The starting design is a 125-residue nanobody modelled against YhbY, a ribosome assembly RNA-binding protein from Gammaproteobacteria. Every structure and binding outcome here is computed rather than measured. Numbering runs sequentially along each chain, not by an antibody scheme.

Target: MTATAKPLSEKQKKHLRGLAHALAPVSHLGNAGVTDAFLAELETTLAHHELIKLKVLAPDRTQRDTTIETLVERTGAIVITRIGNIAVLYRPNPGGPQLELPEN

Starting design: QVQLVESGGGSVQAGGSLRLSCAASGRTFSIFEMAWFRQAPGKERENVAVILLEGDYTYYAESVKGRFTISRDNAKNTVYLQMNSLKPEDTAVYYCAALVSRHGISRRAEGYDYWGQGTQVTVSS

Folding the sequences together gives this model.
């Protein structure tokens, strides 16, 4: 069950992938894992920018995938795409999205 | 270090048009996005429009959609705000702002690194 707004259309996802191309990763998540301190920072960053790149460094692919799933569960963000160790995350502000998306 | 200089402000009757310019100088290659903000007397500074200097992203505040257009001329390091169908409630000091960080797109004033001095726009009934 999701508590988020309408699912993104493929057109909207494509738009977000295009915007993300120009972005630099805001931070990286290392071997310490998903700590409360990291989540607090990530929440602030998502509220401010809505669309971000996050570098997820993990010993192997399984741990990287698990870490990304944990981030999704804890923040409610949508994974727009993954490129190697980078996850592109999007979470629109619940009171009104700051990024303008194309109409469906 | 980036310097921003606004121009084009002035007085106009309701229904009129003005075009604001913001010329950037200094390390302009570092600018990721530019924006116009405005501040009316007694109000908080608010975002009016945003433009990325790479790609095709623009944003407009709901109160100005359809009336204002943000654009850029990268060869001149200049961003414009074309303001049509002006209303008395558009009266404000308009500020140009630049953001150099590529961590994300921002509409919040506190996210912007460099600011112009502002140019007054006055719209009379």
């Amino acid at each position: 069950m999701t508590a988020t707004a309408k699912p993104l259309s493929e057109k909207q996802k494509k738009h977000l992938r295009g915007l993300a191309h120009a972005l630099a990763p805001v931070s990286h998540l290392g071997n310490a894992g998903v700590t409360d301190a990291f989540l607090a920072e990530l929440e602030t960053t998502l509220a401010h920018h809505e669309l971000i790149k996050l570098k997820v460094l993990a010993p192997d692919r399984t741990q990287r995938d698990t870490t990304i799933e944990t981030l999704v569960e804890r923040t409610g963000a949508i994974v727009i795409t993954r490129i190697g160790n980078i996850a592109v995350l999007y979470r629109p502000n619940p009171g009104g999205p700051q990024l303008e998306l194309p109409e469906n | 270090q980036v310097q921003l200089v606004e121009s084009g402000g002035g007085s106009v009757q309701a229904g009129g048009s003005l075009r604001l310019s913001c010329a950037a100088s200094g390390r302009t290659f570092s600018i990721f996005e530019m924006a116009w903000f405005r501040q009316a007397p007694g109000k908080e500074r608010e975002n009016v429009a945003v433009i990325l200097l790479e790609g095709d992203y623009t944003y407009y505040a709901e109160s100005v959609k359809g009336r204002f257009t943000i654009s850029r001329d990268n060869a001149k390091n200049t961003v414009y705000l074309q303001m049509n169908s002006l209303k008395p409630e558009d009266t404000a000091v308009y500020y140009c702002a630049a953001l150099v960080s590529r961590h994300g797109i921002s509409r919040r004033a506190e996210g912007y690194d460099y600011w112009g001095q502002g140019t007054q726009v006055t719209v009379s009934s």

The binder's CDR3 makes most of the contacts. R102 hydrogen-bonds to the backbone of target A22 and A24, H103 rests on target V26, I105 lies against target L19 and L99, and residues 105 to 108 reach target A47, H48, H49 and Q98. Outside that loop, binder F32 covers target A22 and L23, Y57 meets target L19, and K65 forms a salt bridge with target E100. All edits are to the binder, each made on the best design so far, called the current lead.

Is the R102V variant predicted to bind more tightly or more loosely than the starting design?

Result: Much more loosely. With valine in this CDR3 position, no reliable pose emerges. Valine cannot make arginine's side-chain hydrogen bond to the backbone of target A22, and its branching may also disturb the main-chain pairing with target A24.

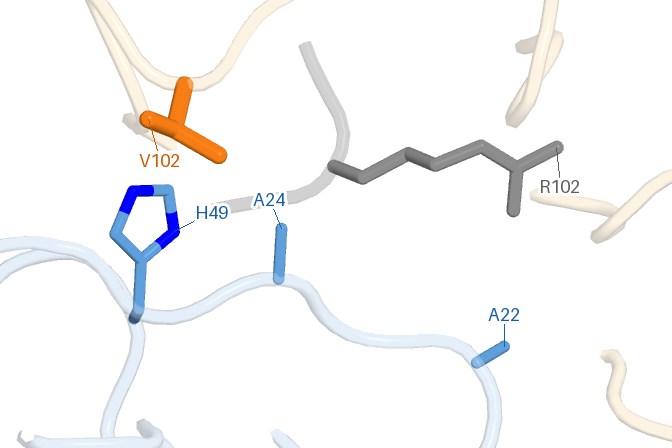
R102V laid onto the earlier pose near target A22, A24 and H49, with the old side chain gray, the new one orange and target residues blue. The close-ups each come from a single predicted structure, whose polar contacts are dashed; the text follows the consensus of the predictions, so the two can differ.

Claim: G111L improves predicted binding. Agree or disagree?

Result: Agree, and this variant becomes the current lead. Glycine in CDR3 only grazes target H48, whereas leucine packs against it, probably filling vacant space. Binder R107 gains a backbone hydrogen bond to target Q98, while S106 loses its bond to target H48.

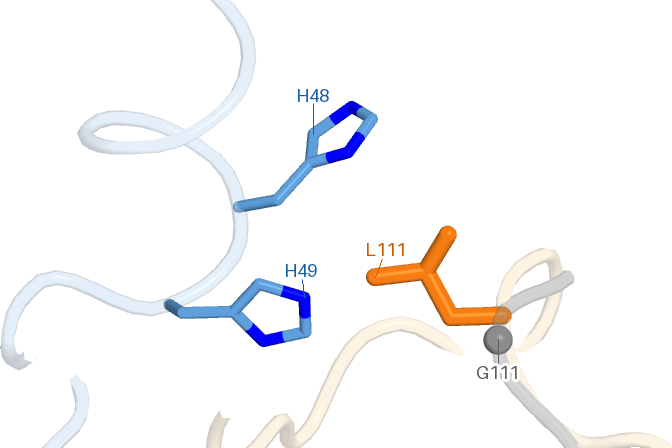
G111L beside target H48 and H49.

Does H103V bring a predicted gain, loss or no change?

Result: A large loss. Histidine lies against target V26, and with the smaller valine this variant finds no dependable pose, so there are no new contacts to explain the drop.

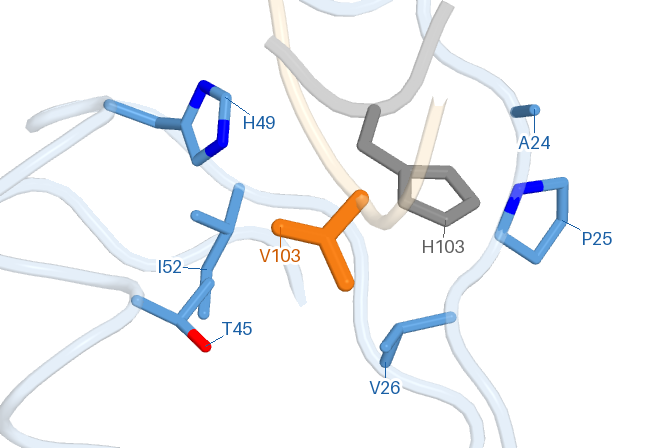
H103V with target A24, V26, T45 and H49.

Is F29S+L111F expected to improve binding, or is it a liability?

Result: A liability. Position 29 in CDR1 has no lasting target contact either way. F111 reaches target H49 as well as H48, but binder R107 and R108 lose hydrogen bonds to target Q98 and A47. The larger ring may displace the loop, though the edits are not separated here.

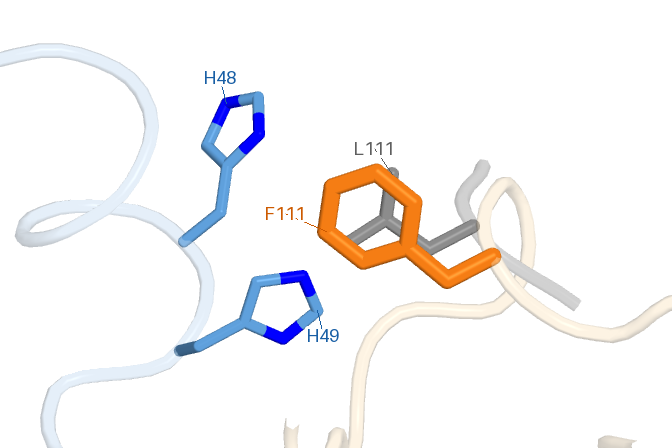
L111F next to target H48 and H49.

With F32Y+T58L, would the modelled binder be stronger or weaker?

Result: Weaker. Y32 in CDR1 keeps target L23 but loses A22, and L58 in CDR2 only brushes target E100. A hydroxyl may suit the nonpolar patch poorly, but either edit could be responsible.

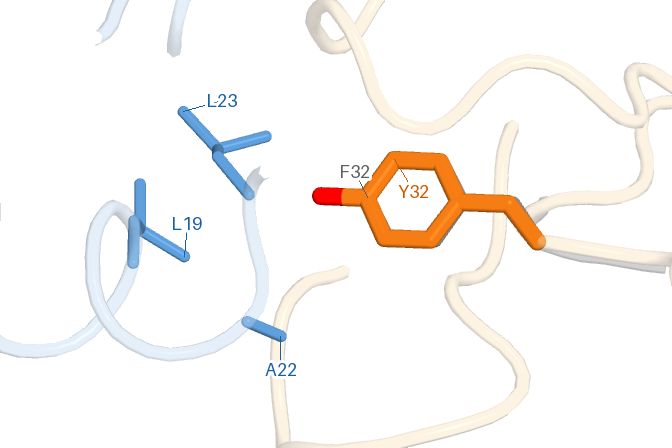
F32Y near target L19, A22 and L23.

Is predicted binding worse after R108P+L111H?

Result: Yes, far worse, with no convincing pose. Both CDR3 residues had packed against target H48, and R108 also bonded to the backbone of target A47. Proline cannot replace that bond and restricts the loop, while histidine is more polar than leucine, so both may contribute.

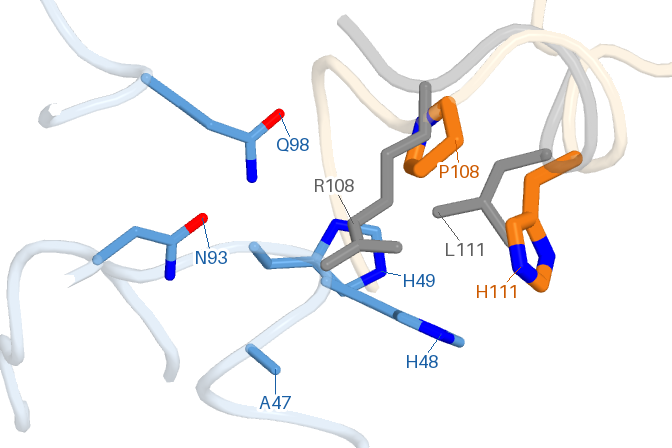
R108P+L111H laid onto the earlier pose near target A47, H48, H49 and Q98.

Is Y59L+H103V modelled as tighter or looser than the current lead?

Result: Tighter, and both edits carry forward. Y59 in CDR2 scarcely reaches target Q98 and E100, whereas leucine settles against target L99 and E100. V103 keeps the contact with target V26, and binder Y57 adds one with target H15. H103V alone fared badly on the same lead, so Y59L makes the difference, perhaps by securing the neighbouring contacts. Whether valine itself helps is unknown.

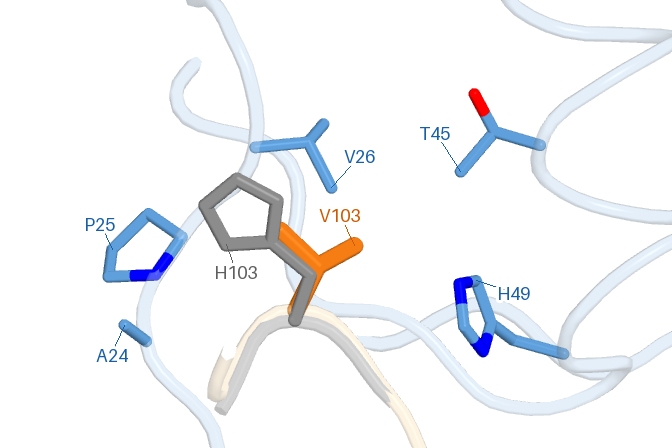
H103V with target A24, V26, T45 and H49.

Claim: the F32A variant is a better predicted binder. Agree or disagree?

Result: Disagree; it is far worse. Alanine is too short to hold target A22 and L23, and binder R108 loses its bond to target A47. Binder E54 now touches target A22, apparently a poor substitute for a hydrophobic ring.

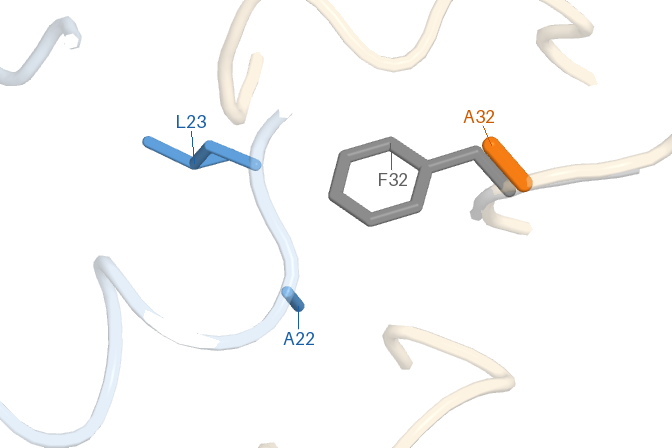
F32A opposite target A22 and L23.

What is predicted for F29S alone: gain, loss or no change?

Result: A gain, and the current lead takes it up. Neither side chain steadily touches the target, so the contacts offer no explanation. The gain hints that L111F was the burden in the earlier pair, although the background has since changed.

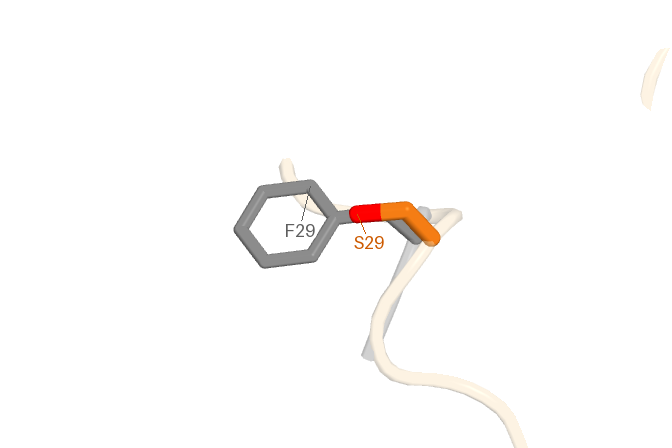
F29S, with no target residue close enough to be drawn.

Does R102E help or hinder predicted binding?

Result: It hinders it greatly. In the current lead, R102's steady contact is a main-chain hydrogen bond with target A24, which glutamate keeps, so the contacts do not explain the loss. Since valine also fares badly, arginine's length or positive charge may matter beside the target's backbone carbonyls.

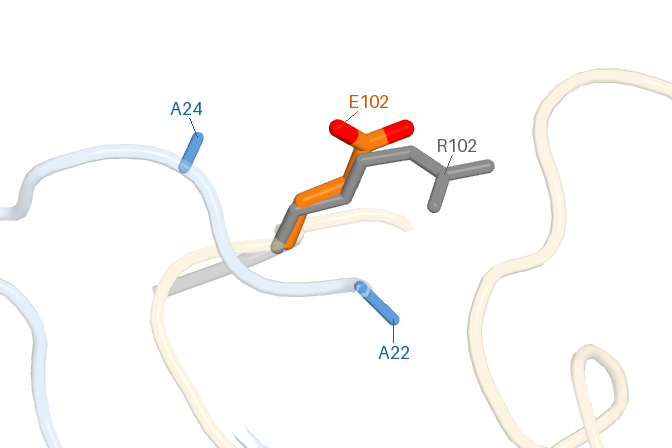
R102E beside target A22 and A24.

Would Y57F make a stronger or weaker binder in the prediction?

Result: Weaker. This CDR2 tyrosine lies against target H15 and L19 and hydrogen-bonds to the backbone of target E100. Phenylalanine keeps L19 and picks up L99, but loses H15 and the bond, suggesting that the hydroxyl holds the ring in place.

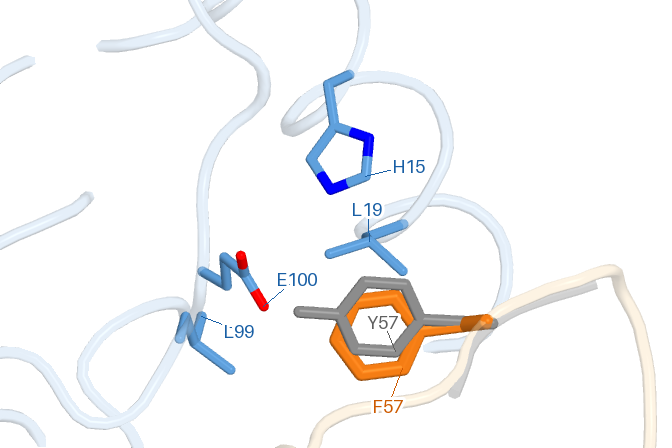
Y57F among target H15, L19, L99 and E100.

Is the V103L variant computed to bind worse than the current lead?

Result: Yes, much worse. Valine touches target V26 and H49, while leucine keeps only V26. Both are hydrophobic, so shape is the likely difference.

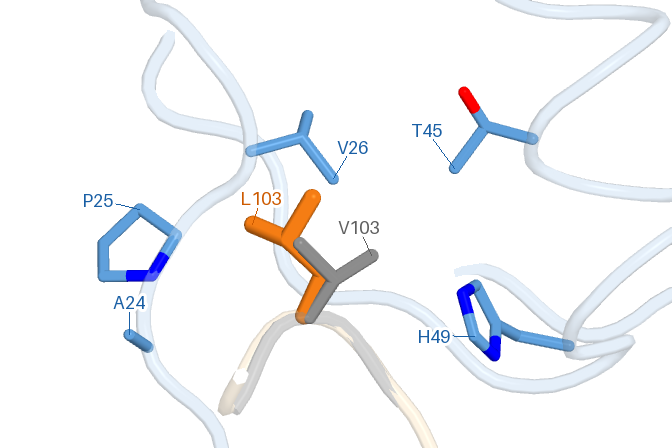
V103L near target V26, T45 and H49.

Does V103L+G104F tighten or loosen predicted binding?

Result: It loosens it greatly. F104 in CDR3 reaches target V26, H49 and I52, but the backbone hydrogen bonds from binder 104 and 105 to target H49 disappear, as does L111's packing on target H48. The ring probably pushes the loop out of position. V103L is already costly alone, and the added bulk does not rescue it.

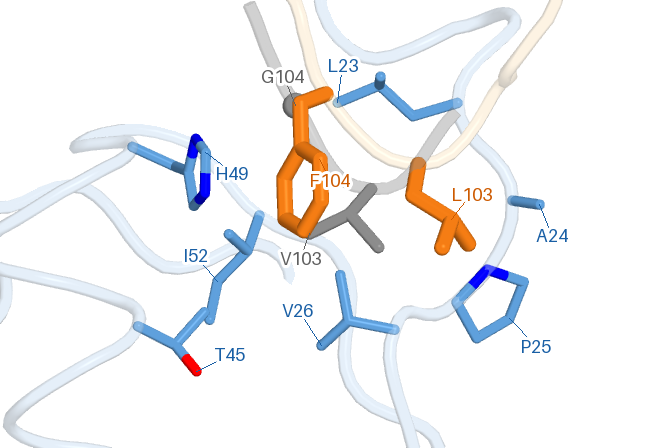
V103L+G104F with target A24, V26, H49 and I52.

Claim: V103N+R107Y is expected to bind better. Agree or disagree?

Result: Disagree; it does far worse. Polar N103 keeps target V26 but loses H49. Y107 in CDR3 still touches and bonds to target Q98, but without arginine's bonds involving the backbone. Binder G104 also loses its bond to target H49, and L59 leaves target L99. The blame cannot be divided between the edits.

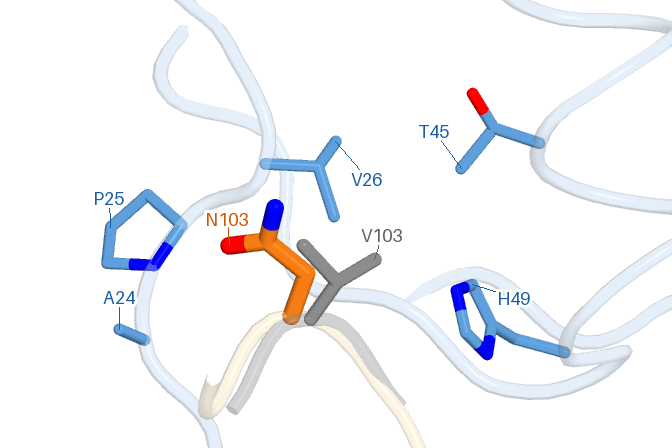
V103N near target V26, T45 and H49.

For G104S, is the forecast gain, loss or no change?

Result: A large loss. Serine packs against target H49 and bonds to it through its side chain, replacing glycine's backbone bond. Farther away, binder Y57 loses its bond to target E100, L59 leaves target L99 and E100, and binder E62 nears the like-charged target E100. Even a small side chain here seems to shift the whole binder.

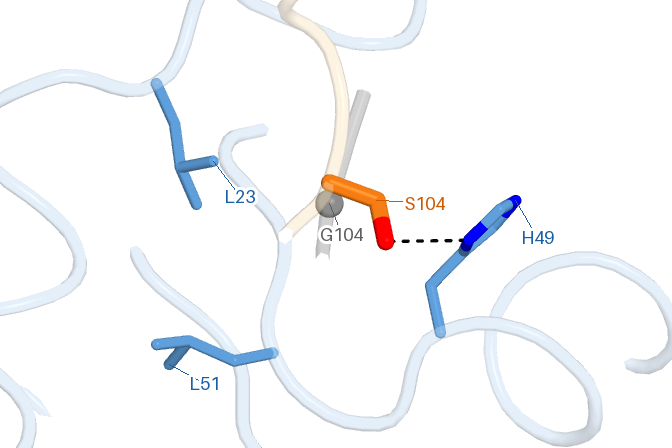
G104S beside target L23, H49 and L51.

Is E33L+L53W a predicted improvement or a liability?

Result: An improvement, and the pair joins the current lead. Neither position, in CDR1 and CDR2 respectively, holds a target contact before or after, but binder S106 gains a hydrogen bond to the backbone of target H48. The more hydrophobic residues may support CDR3 from within the nanobody, though neither is tested alone.

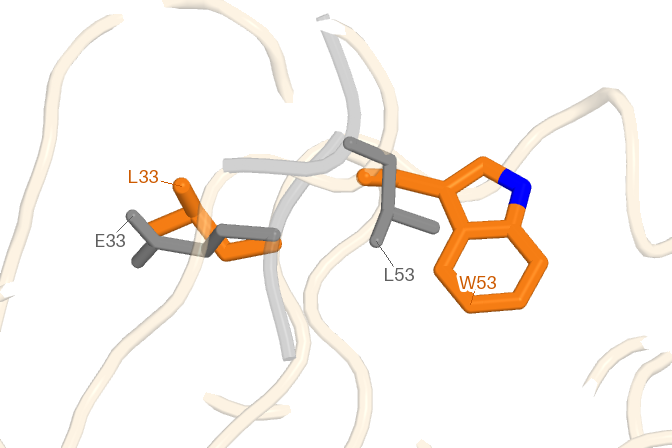
E33L+L53W, with no target residue close enough to be drawn.

With F32W+T58K, would you expect a stronger or weaker binder?

Result: Much weaker, by prediction. Tryptophan still covers target A22 and L23, and lysine, like threonine, only skims target E100, forming no salt bridge. Binder G104 loses its backbone bond to target H49. The bigger ring may nudge CDR3, but K58 could also contribute.

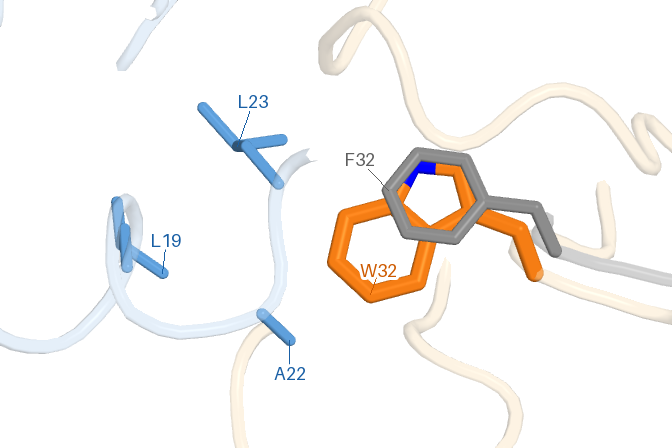
F32W near target L19, A22 and L23.

Does R108T+L111N make predicted binding worse?

Result: Yes. T108 loses the bond to target A47 and makes only glancing contact with target H48. N111 packs on H48 and adds a hydrogen bond to it, but binder S106 and R107 lose bonds to target H48 and Q98. The new polar contact apparently cannot offset these losses.

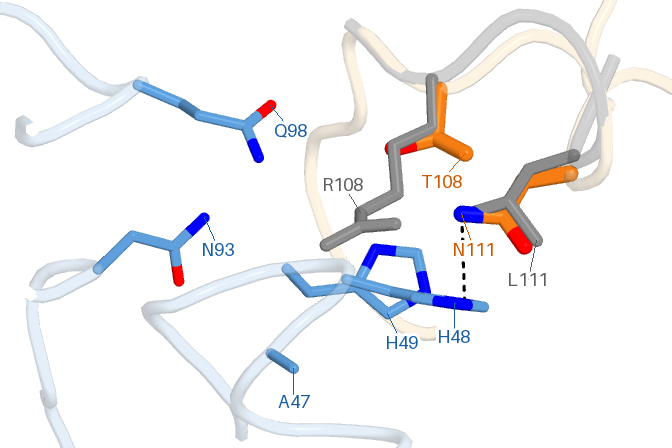
R108T+L111N with target A47, H48, H49 and Q98.

The best design overall carries F29S+E33L+L53W+Y59L+H103V+G111L. It is predicted to bind far better than the start, with a confidently modelled interface.

Final design: QVQLVESGGGSVQAGGSLRLSCAASGRTSSIFLMAWFRQAPGKERENVAVILWEGDYTLYAESVKGRFTISRDNAKNTVYLQMNSLKPEDTAVYYCAALVSRVGISRRAELYDYWGQGTQVTVSS

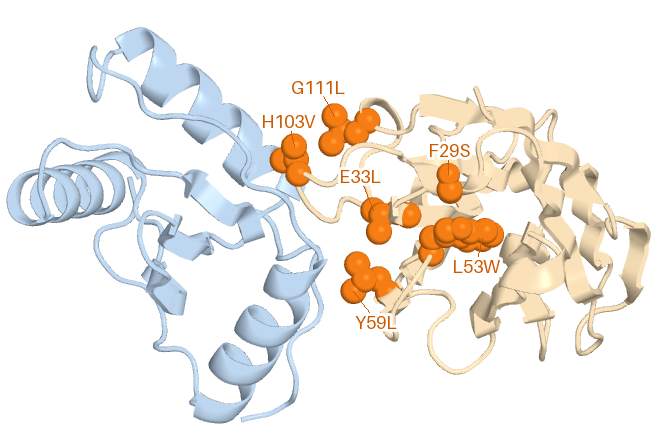
The whole final complex, with the target pale blue, the binder pale orange and side chains that differ from the start as orange spheres.

For this target, the predictions favor a CDR3 that lies close enough to hydrogen-bond with target A24, A47 to H49 and Q98. That loop does best with arginine at 102, compact valine at 103 when paired with L59, glycine at 104, and leucine at 111 against target H48. I105, S106, R107 and R108 also carry contacts, though none is varied alone.

Around the loop, the predictions favor phenylalanine at 32 over target A22 and L23, tyrosine with its hydroxyl at 57, and leucine at 59 against target L99 and E100, with the untested K65 salt bridge alongside. S29 and the L33 and W53 pair help without steady target contact. The changes to avoid are replacing R102, shrinking F32, putting leucine at 103 and adding a side chain at 104. Larger rings at 32 or 111 and replacements of R107 or R108 are also suspect, though they appear only in paired edits. Extra contacts do not pay off in these models when they come at the cost of CDR3's backbone hydrogen bonds.